# Minibinder mutations against a DUF3088 domain-containing protein

Target, a bacterial DUF3088 domain-containing protein: MTRDKLFLLRPDFEDPAYPGQRFYCWHCALLEGVLASFPALAEKLDIERVEWPRPRHPVIAMVGEANQSLPLLVLANGQTSERQSGTFEGRAFINDKDRILVALSERHGFPHPHP

Starting binder, 94 residues: GREAEFQRELASIERSLAQAAEVLRSNESVSSEQVGNVLYLFEKLYELARRNPRYGRVAELSLEYIRRIRAGGITARELLARTEDLREEIRRAQ

Predicted complex (target, then binder):
């Protein structure tokens, strides 16, 4: 894997705990807005959108069953970050939206979130 | 055989529980996504453990904790404690 990979939840999903309601993940929506705002920078990322229900096989293949929460930034081979949440089989990942935003600024030159 | 496959599946779930516990220890709070991730692991453990009488207690606790998570409001501290309880119970059954 030569580029950082950003996994996002596809919006407009159902959750059996709340029958009859439709949802989006607001953390993922925030990142979608950032990507839409800076499309040239977004091209530096491999972006994959996955459906809400588990198992999330593309995510599991990268970071294991324990780390399926989204949004998720998986760092390119051999890369690390002071923002990383953990590792899986030597692959570093970040699964916190605020840390992902900082990492995008540090690694790819995205503007910083305004305080 | 069947026992060897069971033990391989159990070991895989236990490793995933260990990883989830590490994440929970480092977090001050837990998102609905992270709760869902742990719930998934507890459900997998329940379905596996219920098939083997030796792991009956593991199955009982898994189901109890699944119900607790589904009731809502679980904190990161409580979720970590329940995860570690299941890991200990697995060790006791072996």
């Amino acid at each position: 894997m030569t580029r950082d990979k950003l996994f996002l939840l596809r919006p407009d999903f159902e959750d059996p705990a709340y029958p009859g309601q439709r949802f989006y993940c607001w953390h993922c929506a925030l990142l979608e807005g950032v990507l839409a705002s800076f499309p040239a920078l977004a091209e530096k990322l491999d972006i994959e959108r996955v459906e809400w229900p588990r198992p999330r096989h593309p995510v599991i293949a990268m970071v294991g069953e324990a780390n399926q929460s989204l949004p998720l930034l998986v760092l390119a081979n051999g890369q690390t970050s002071e923002r990383q949440s953990g590792t899986f089989e030597g692959r570093a990942f970040i699964n916190d939206k605020d840390r992902i935003l900082v990492a995008l600024s540090e690694r790819h030159g995205f503007p910083h979130p305004h305080p | 055989g069947r026992e060897a496959e069971f033990q391989r599946e159990l070991a895989s779930i236990e490793r995933s529980l260990a990883q989830a516990a590490e994440v929970l220890r480092s977090n001050e709070s837990v998102s609905s996504e992270q709760v869902g991730n742990v719930l998934y692991l507890f459900e997998k453990l329940y379905e596996l453990a219920r098939r083997n009488p030796r792991y009956g207690r593991v199955a009982e606790l898994s189901l109890e904790y699944i119900r607790r998570i589904r009731a809502g409001g679980i904190t990161a501290r409580e979720l970590l404690a329940r995860t570690e309880d299941l890991r200990e119970e697995i060790r006791r059954a072996q």

The site consists mostly of target loops, notably Arg54 to Arg56 and Glu65 to Leu70, and the binder meets it chiefly with helix 2. On that helix, Glu33 forms salt bridges with target Arg54 and Arg56, and Asn37 hydrogen bonds to Arg54. Further along, binder Tyr40, Leu41 and Lys44 lie around target Glu65 and Ala66, while Gln19 of helix 1 also rests on Ala66.

All structures and binding outcomes here are computer predictions, not measurements. Each variant is made from, and compared with, the incumbent, meaning the best design so far. Mutations are always in the binder.

1. L41Y is predicted to impair binding severely. Leu41, on helix 2, rests against target Ala66, and with tyrosine there the binder has no reliable modelled placement. There are no new contacts to inspect, but the larger, rigid ring may not fit so close to the target loop. Leu41 stays.

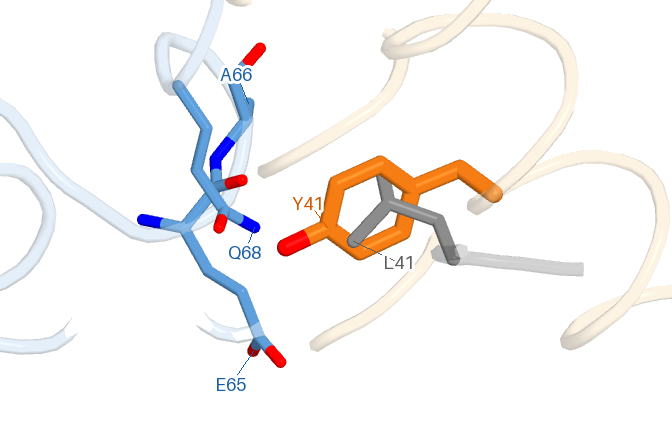
L41Y with target Glu65, Ala66 and Gln68, showing the old side chain in gray, the new one in orange and target residues in blue. Dashes in these pictures mark polar contacts in a single prediction; the discussion ignores those that don't recur across predictions.

2. If N37I is introduced, binding is expected to weaken. Binder Asn37 hydrogen bonds to target Arg54 and the backbone of Ala66, and lies against Gln68. Isoleucine touches Ala66, Gln68 and Ser69, but its side chain cannot hydrogen bond. Nonpolar contact appears to be a poor exchange in this polar spot, and the incumbent stands.

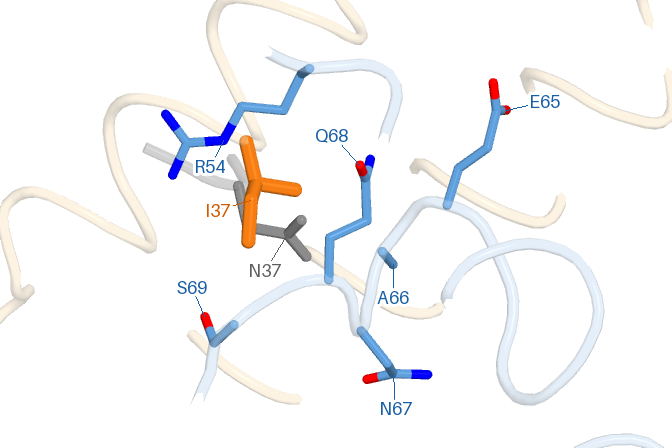
N37I with target Arg54 and Glu65 through Ser69.

3. For the A20Y variant, the computed verdict is an equivalent binder. Ala20, on helix 1, only grazes target Ala66, and tyrosine does no more despite its size. The added ring seems to find nothing to engage, so the mutation is dropped.

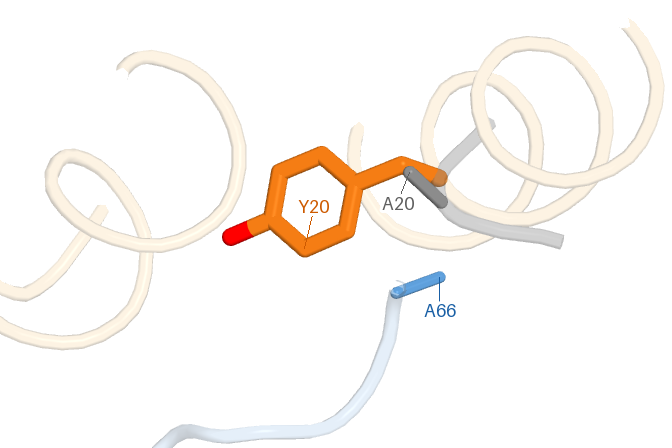
A20Y with target Ala66.

4. Under N37Q, the modelled interaction is essentially unaffected. Glutamine keeps the hydrogen bond to target Arg54, bonds to the backbone of Glu65 in place of Ala66, and leans on Ala66. The backbone of binder Glu33 also gains a hydrogen bond to target Ser69. The longer amide apparently does much the same job as the shorter one, and it is not adopted.

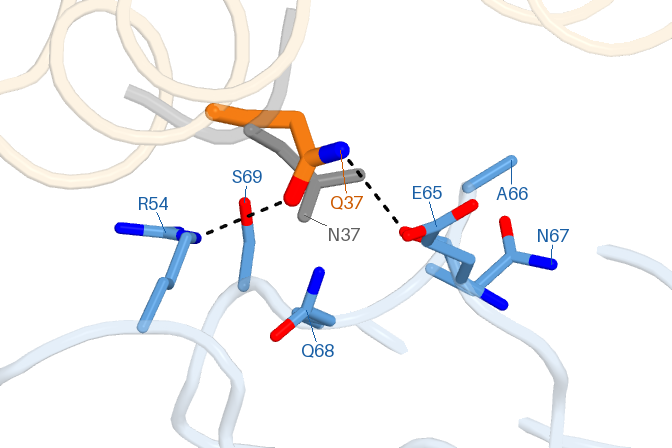
N37Q with target Arg54 and Glu65 through Ser69.

5. With S26D, the binder's predicted hold is about unchanged. Neither serine nor aspartate at this helix 1 position keeps up a contact with the target, which probably explains why the added charge matters so little. The starting design remains the incumbent.

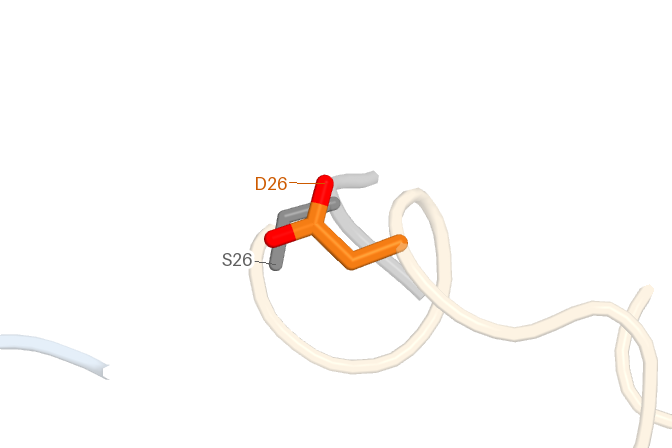
S26D, with no target residue near enough to draw.

6. N37D is predicted to bring a large improvement. Aspartate turns the hydrogen bond with target Arg54 into a salt bridge. It gives up the bond to the Ala66 backbone, but settles against Ala66 through Ser69, hydrogen bonding to the backbones of Gln68 and Ser69 and to the Ser69 side chain. The backbones of binder Glu33 and Gln34 also gain bonds to Ser69, while binder Tyr40 loses its bond to target Glu65. A short carboxylate plausibly suits this spot because it can pair with the arginine while accepting hydrogen bonds from the loop. This variant becomes the incumbent.

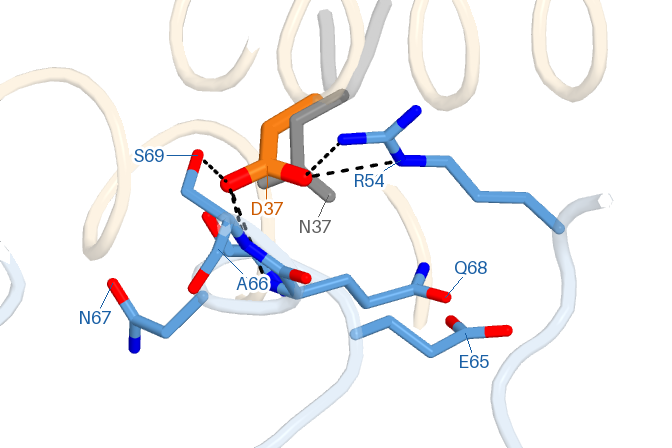
N37D with target Arg54 and Glu65 through Ser69.

7. If K44Y is introduced, predicted binding weakens. Lys44, on helix 2, forms a salt bridge with target Glu65. Tyrosine still lies against that glutamate but offers no positive charge, which suggests that the charge pairing is worth more than contact alone. Lys44 is retained.

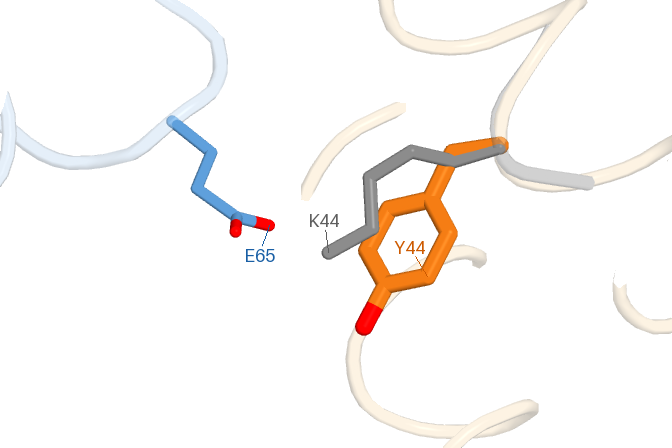
K44Y with target Glu65.

8. The computed verdict on D37M is a greatly impaired binder. Methionine touches target Arg54, Ala66 and Gln68, but forfeits the aspartate's salt bridge and its hydrogen bonds to Gln68 and Ser69. Binder Tyr40 regains its bond to target Glu65, evidently too little to compensate. As with isoleucine, a hydrophobic side chain seems to leave the loop's polar groups poorly served. Asp37 stays.

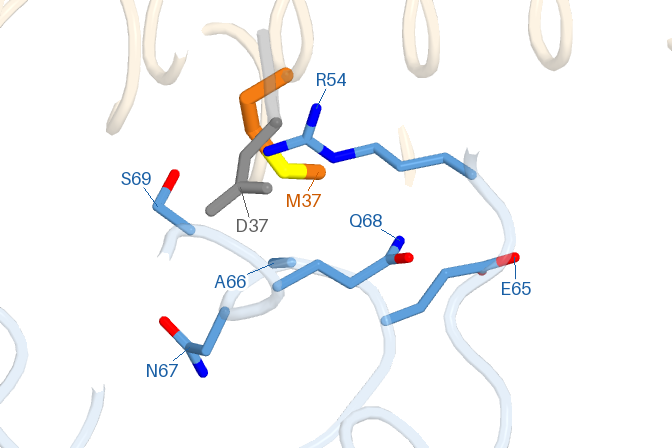
D37M with target Arg54 and Glu65 through Ser69.

9. Under Y40D, interaction with the target is predicted to be disfavoured. Tyr40, on helix 2, spreads across target Arg54, Pro55 and Glu65. Aspartate keeps only the packing against Arg54 and puts a negative charge near Glu65, so lost surface and repulsion are both likely costs. Elsewhere, binder Val23 meets target Phe93, binder Glu33 meets target Leu9, and the backbone of binder Ser26 bonds to target Arg99, while the backbone bonds from binder Glu33 and Gln34 to target Ser69 disappear. Tyr40 is kept.

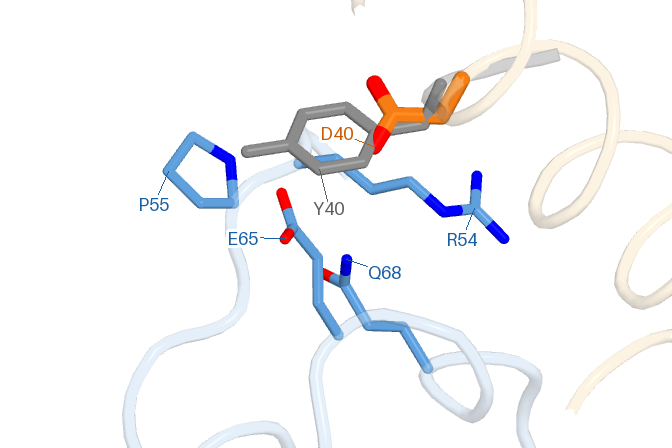
Y40D with target Arg54, Pro55, Glu65 and Gln68.

10. With Q19H, the modelled hold on the target stays about the same. Gln19, on helix 1, rests on target Ala66, whereas histidine only brushes it, and binder Asp37 also loses its contact with Ala66. These small packing losses appear to cost little. The incumbent is unchanged.

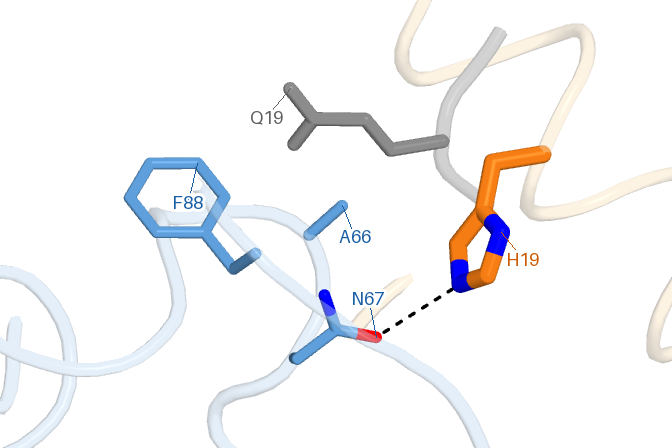
Q19H with target Ala66, Asn67 and Phe88.

11. Q19N gives a predicted improvement in binding. Asparagine preserves the contact with target Ala66 and adds a hydrogen bond to Asn67, which neither glutamine nor histidine makes. Shortening the side chain by a methylene probably puts the amide at a suitable distance for that bond. The incumbent now carries Q19N/N37D.

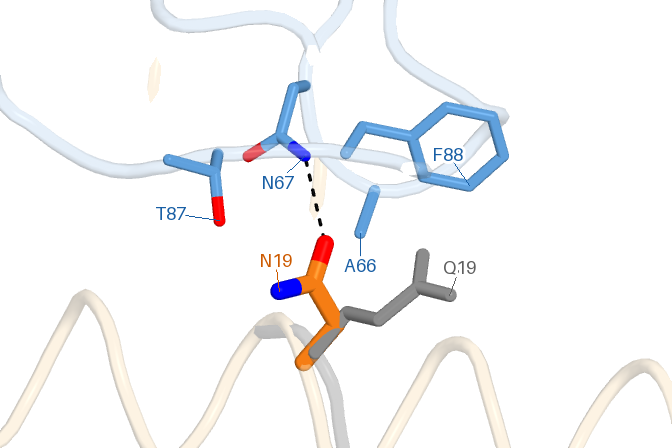
Q19N with target Ala66, Asn67, Thr87 and Phe88.

12. If R51Q is introduced, binding is expected to stay about level. Binder Arg51 belongs to helix 2 but has no lasting contact with the target, and neither does glutamine. The charge at this position seems unimportant to the interface, and the mutation is not carried forward.

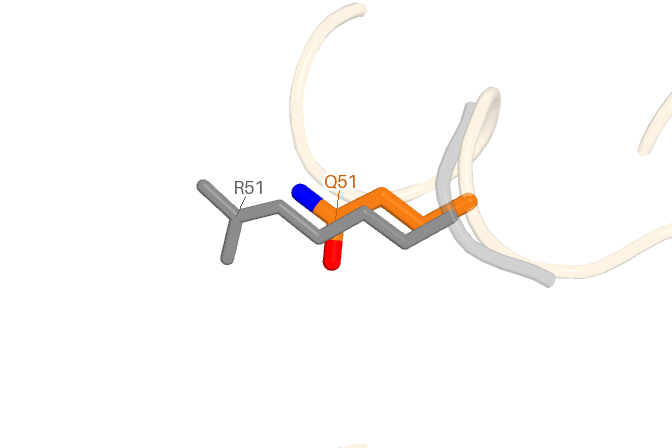
R51Q, with no target residue near enough to draw.

13. For E33I, the predicted verdict is a much poorer binder. Binder Glu33 forms salt bridges with target Arg54 and Arg56, bonds to the backbone of Leu70, and uses its own backbone to bond to Arg54. Isoleucine loses all of these. It stays against Ser69, adds a backbone hydrogen bond to it and touches target His27, while binder Asn27 gains a bond to the backbone of target Ser85. Removing the acidic partner of the arginines is the likely cause, and Glu33 stays.

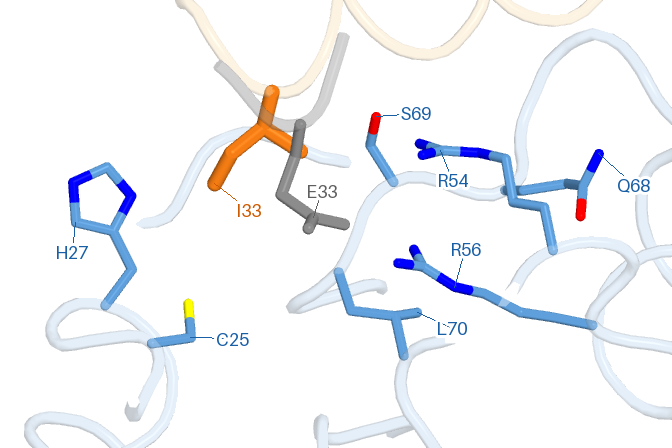
E33I with target residues including His27, Arg54, Arg56, Ser69 and Leu70.

14. Under I74Q, the computed interaction is favoured. Position 74 lies in a binder loop, where neither isoleucine nor glutamine makes a persistent target contact. Elsewhere, binder Ser26 gains a hydrogen bond to the backbone of target Ser85. An indirect effect is possible, but contacts at the mutated position do not explain the result. The incumbent becomes Q19N/N37D/I74Q.

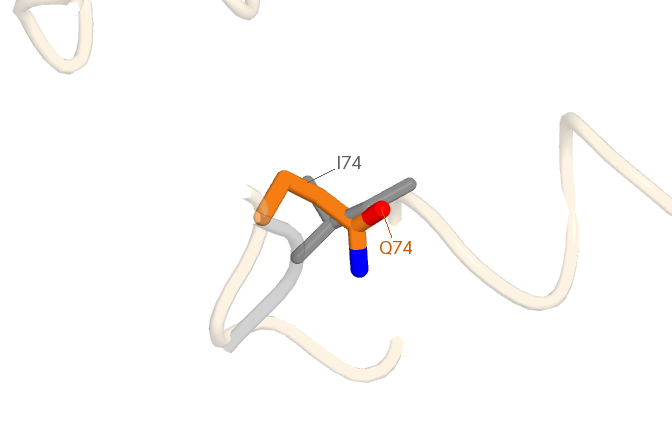
I74Q, with no target residue near enough to draw.

15. With S12E, the predicted grip on the target is much as before. Ser12, on helix 1, just skims target Glu65, and glutamate has no sustained contact at all. Binder Asn19 also stops resting on target Ala66, at no apparent cost. Position 12 looks peripheral, and serine is retained.

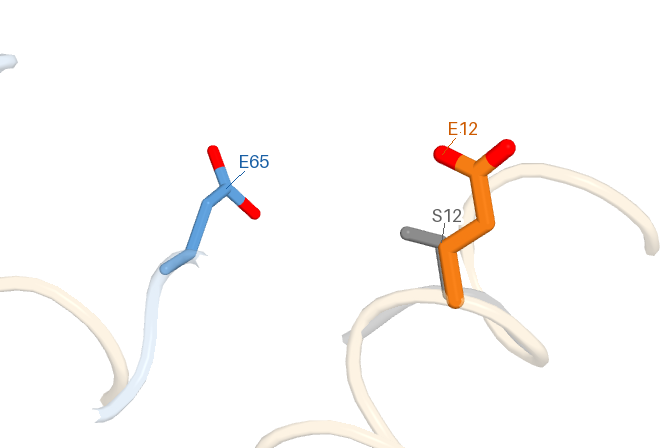
S12E with target Glu65.

16. Y40R gives a large predicted impairment. In the incumbent, Tyr40 covers target Arg54, Pro55 and Glu65 and again hydrogen bonds to Glu65. With arginine, no dependable bound arrangement emerges, so any explanation is tentative. Repulsion from Arg54 may compound the loss of the aromatic ring. Taken with Y40D, this suggests that a patch bearing both charges suits a neutral ring better than either charge. The mutation is dropped.

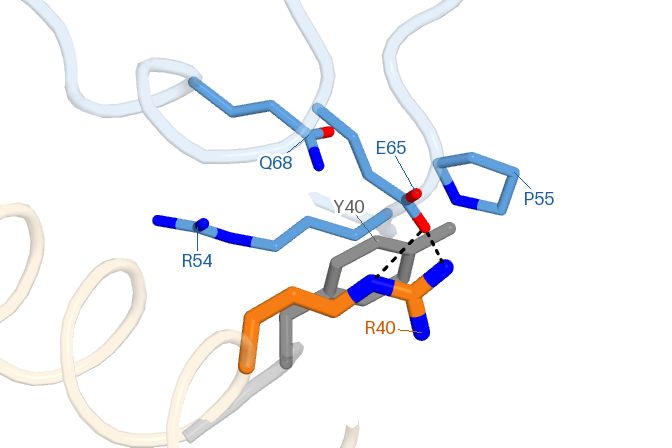
Y40R with target Arg54, Pro55, Glu65 and Gln68.

The best design overall is Q19N/N37D/I74Q, which has a confidently modelled interface and is predicted to bind far better than the starting binder.

Final sequence: GREAEFQRELASIERSLANAAEVLRSNESVSSEQVGDVLYLFEKLYELARRNPRYGRVAELSLEYIRRIRAGGQTARELLARTEDLREEIRRAQ

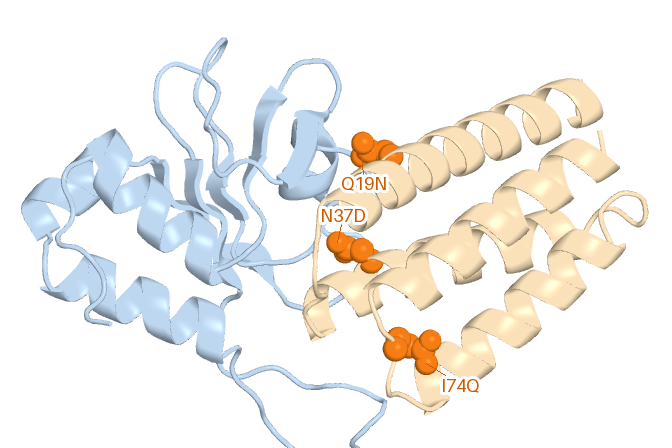
The final complex, with the target in pale blue, the binder in pale orange and the side chains changed by Q19N/N37D/I74Q as orange spheres.

The predictions favour a binder whose helix 2 presents acidic side chains to the target's arginines and the neighbouring loop. Glutamate at binder position 33 pairs with target Arg54 and Arg56, and aspartate at 37 links Arg54 to Gln68 and Ser69. Further along, they favour tyrosine at 40 across target Arg54, Pro55 and Glu65, leucine at 41 against Glu65 and Ala66, and a positive lysine at 44 opposite Glu65.

On helix 1, the preferred residue at 19 is the short amide asparagine, which in the final model bonds to target Asn67 and the backbone of Thr87. Glutamine at binder position 74 is also favoured, for unclear reasons. Binder Val23, Glu28 and Gln34 meet target Phe93, Arg99 and Asn95 respectively, though no variant tests them.

The changes to avoid, according to the predictions, are hydrophobic residues at binder positions 33 and 37, either charge at 40, and a bulky tyrosine at 41 or 44. The substitutions tried at 12, 20, 26 and 51 make little predicted difference.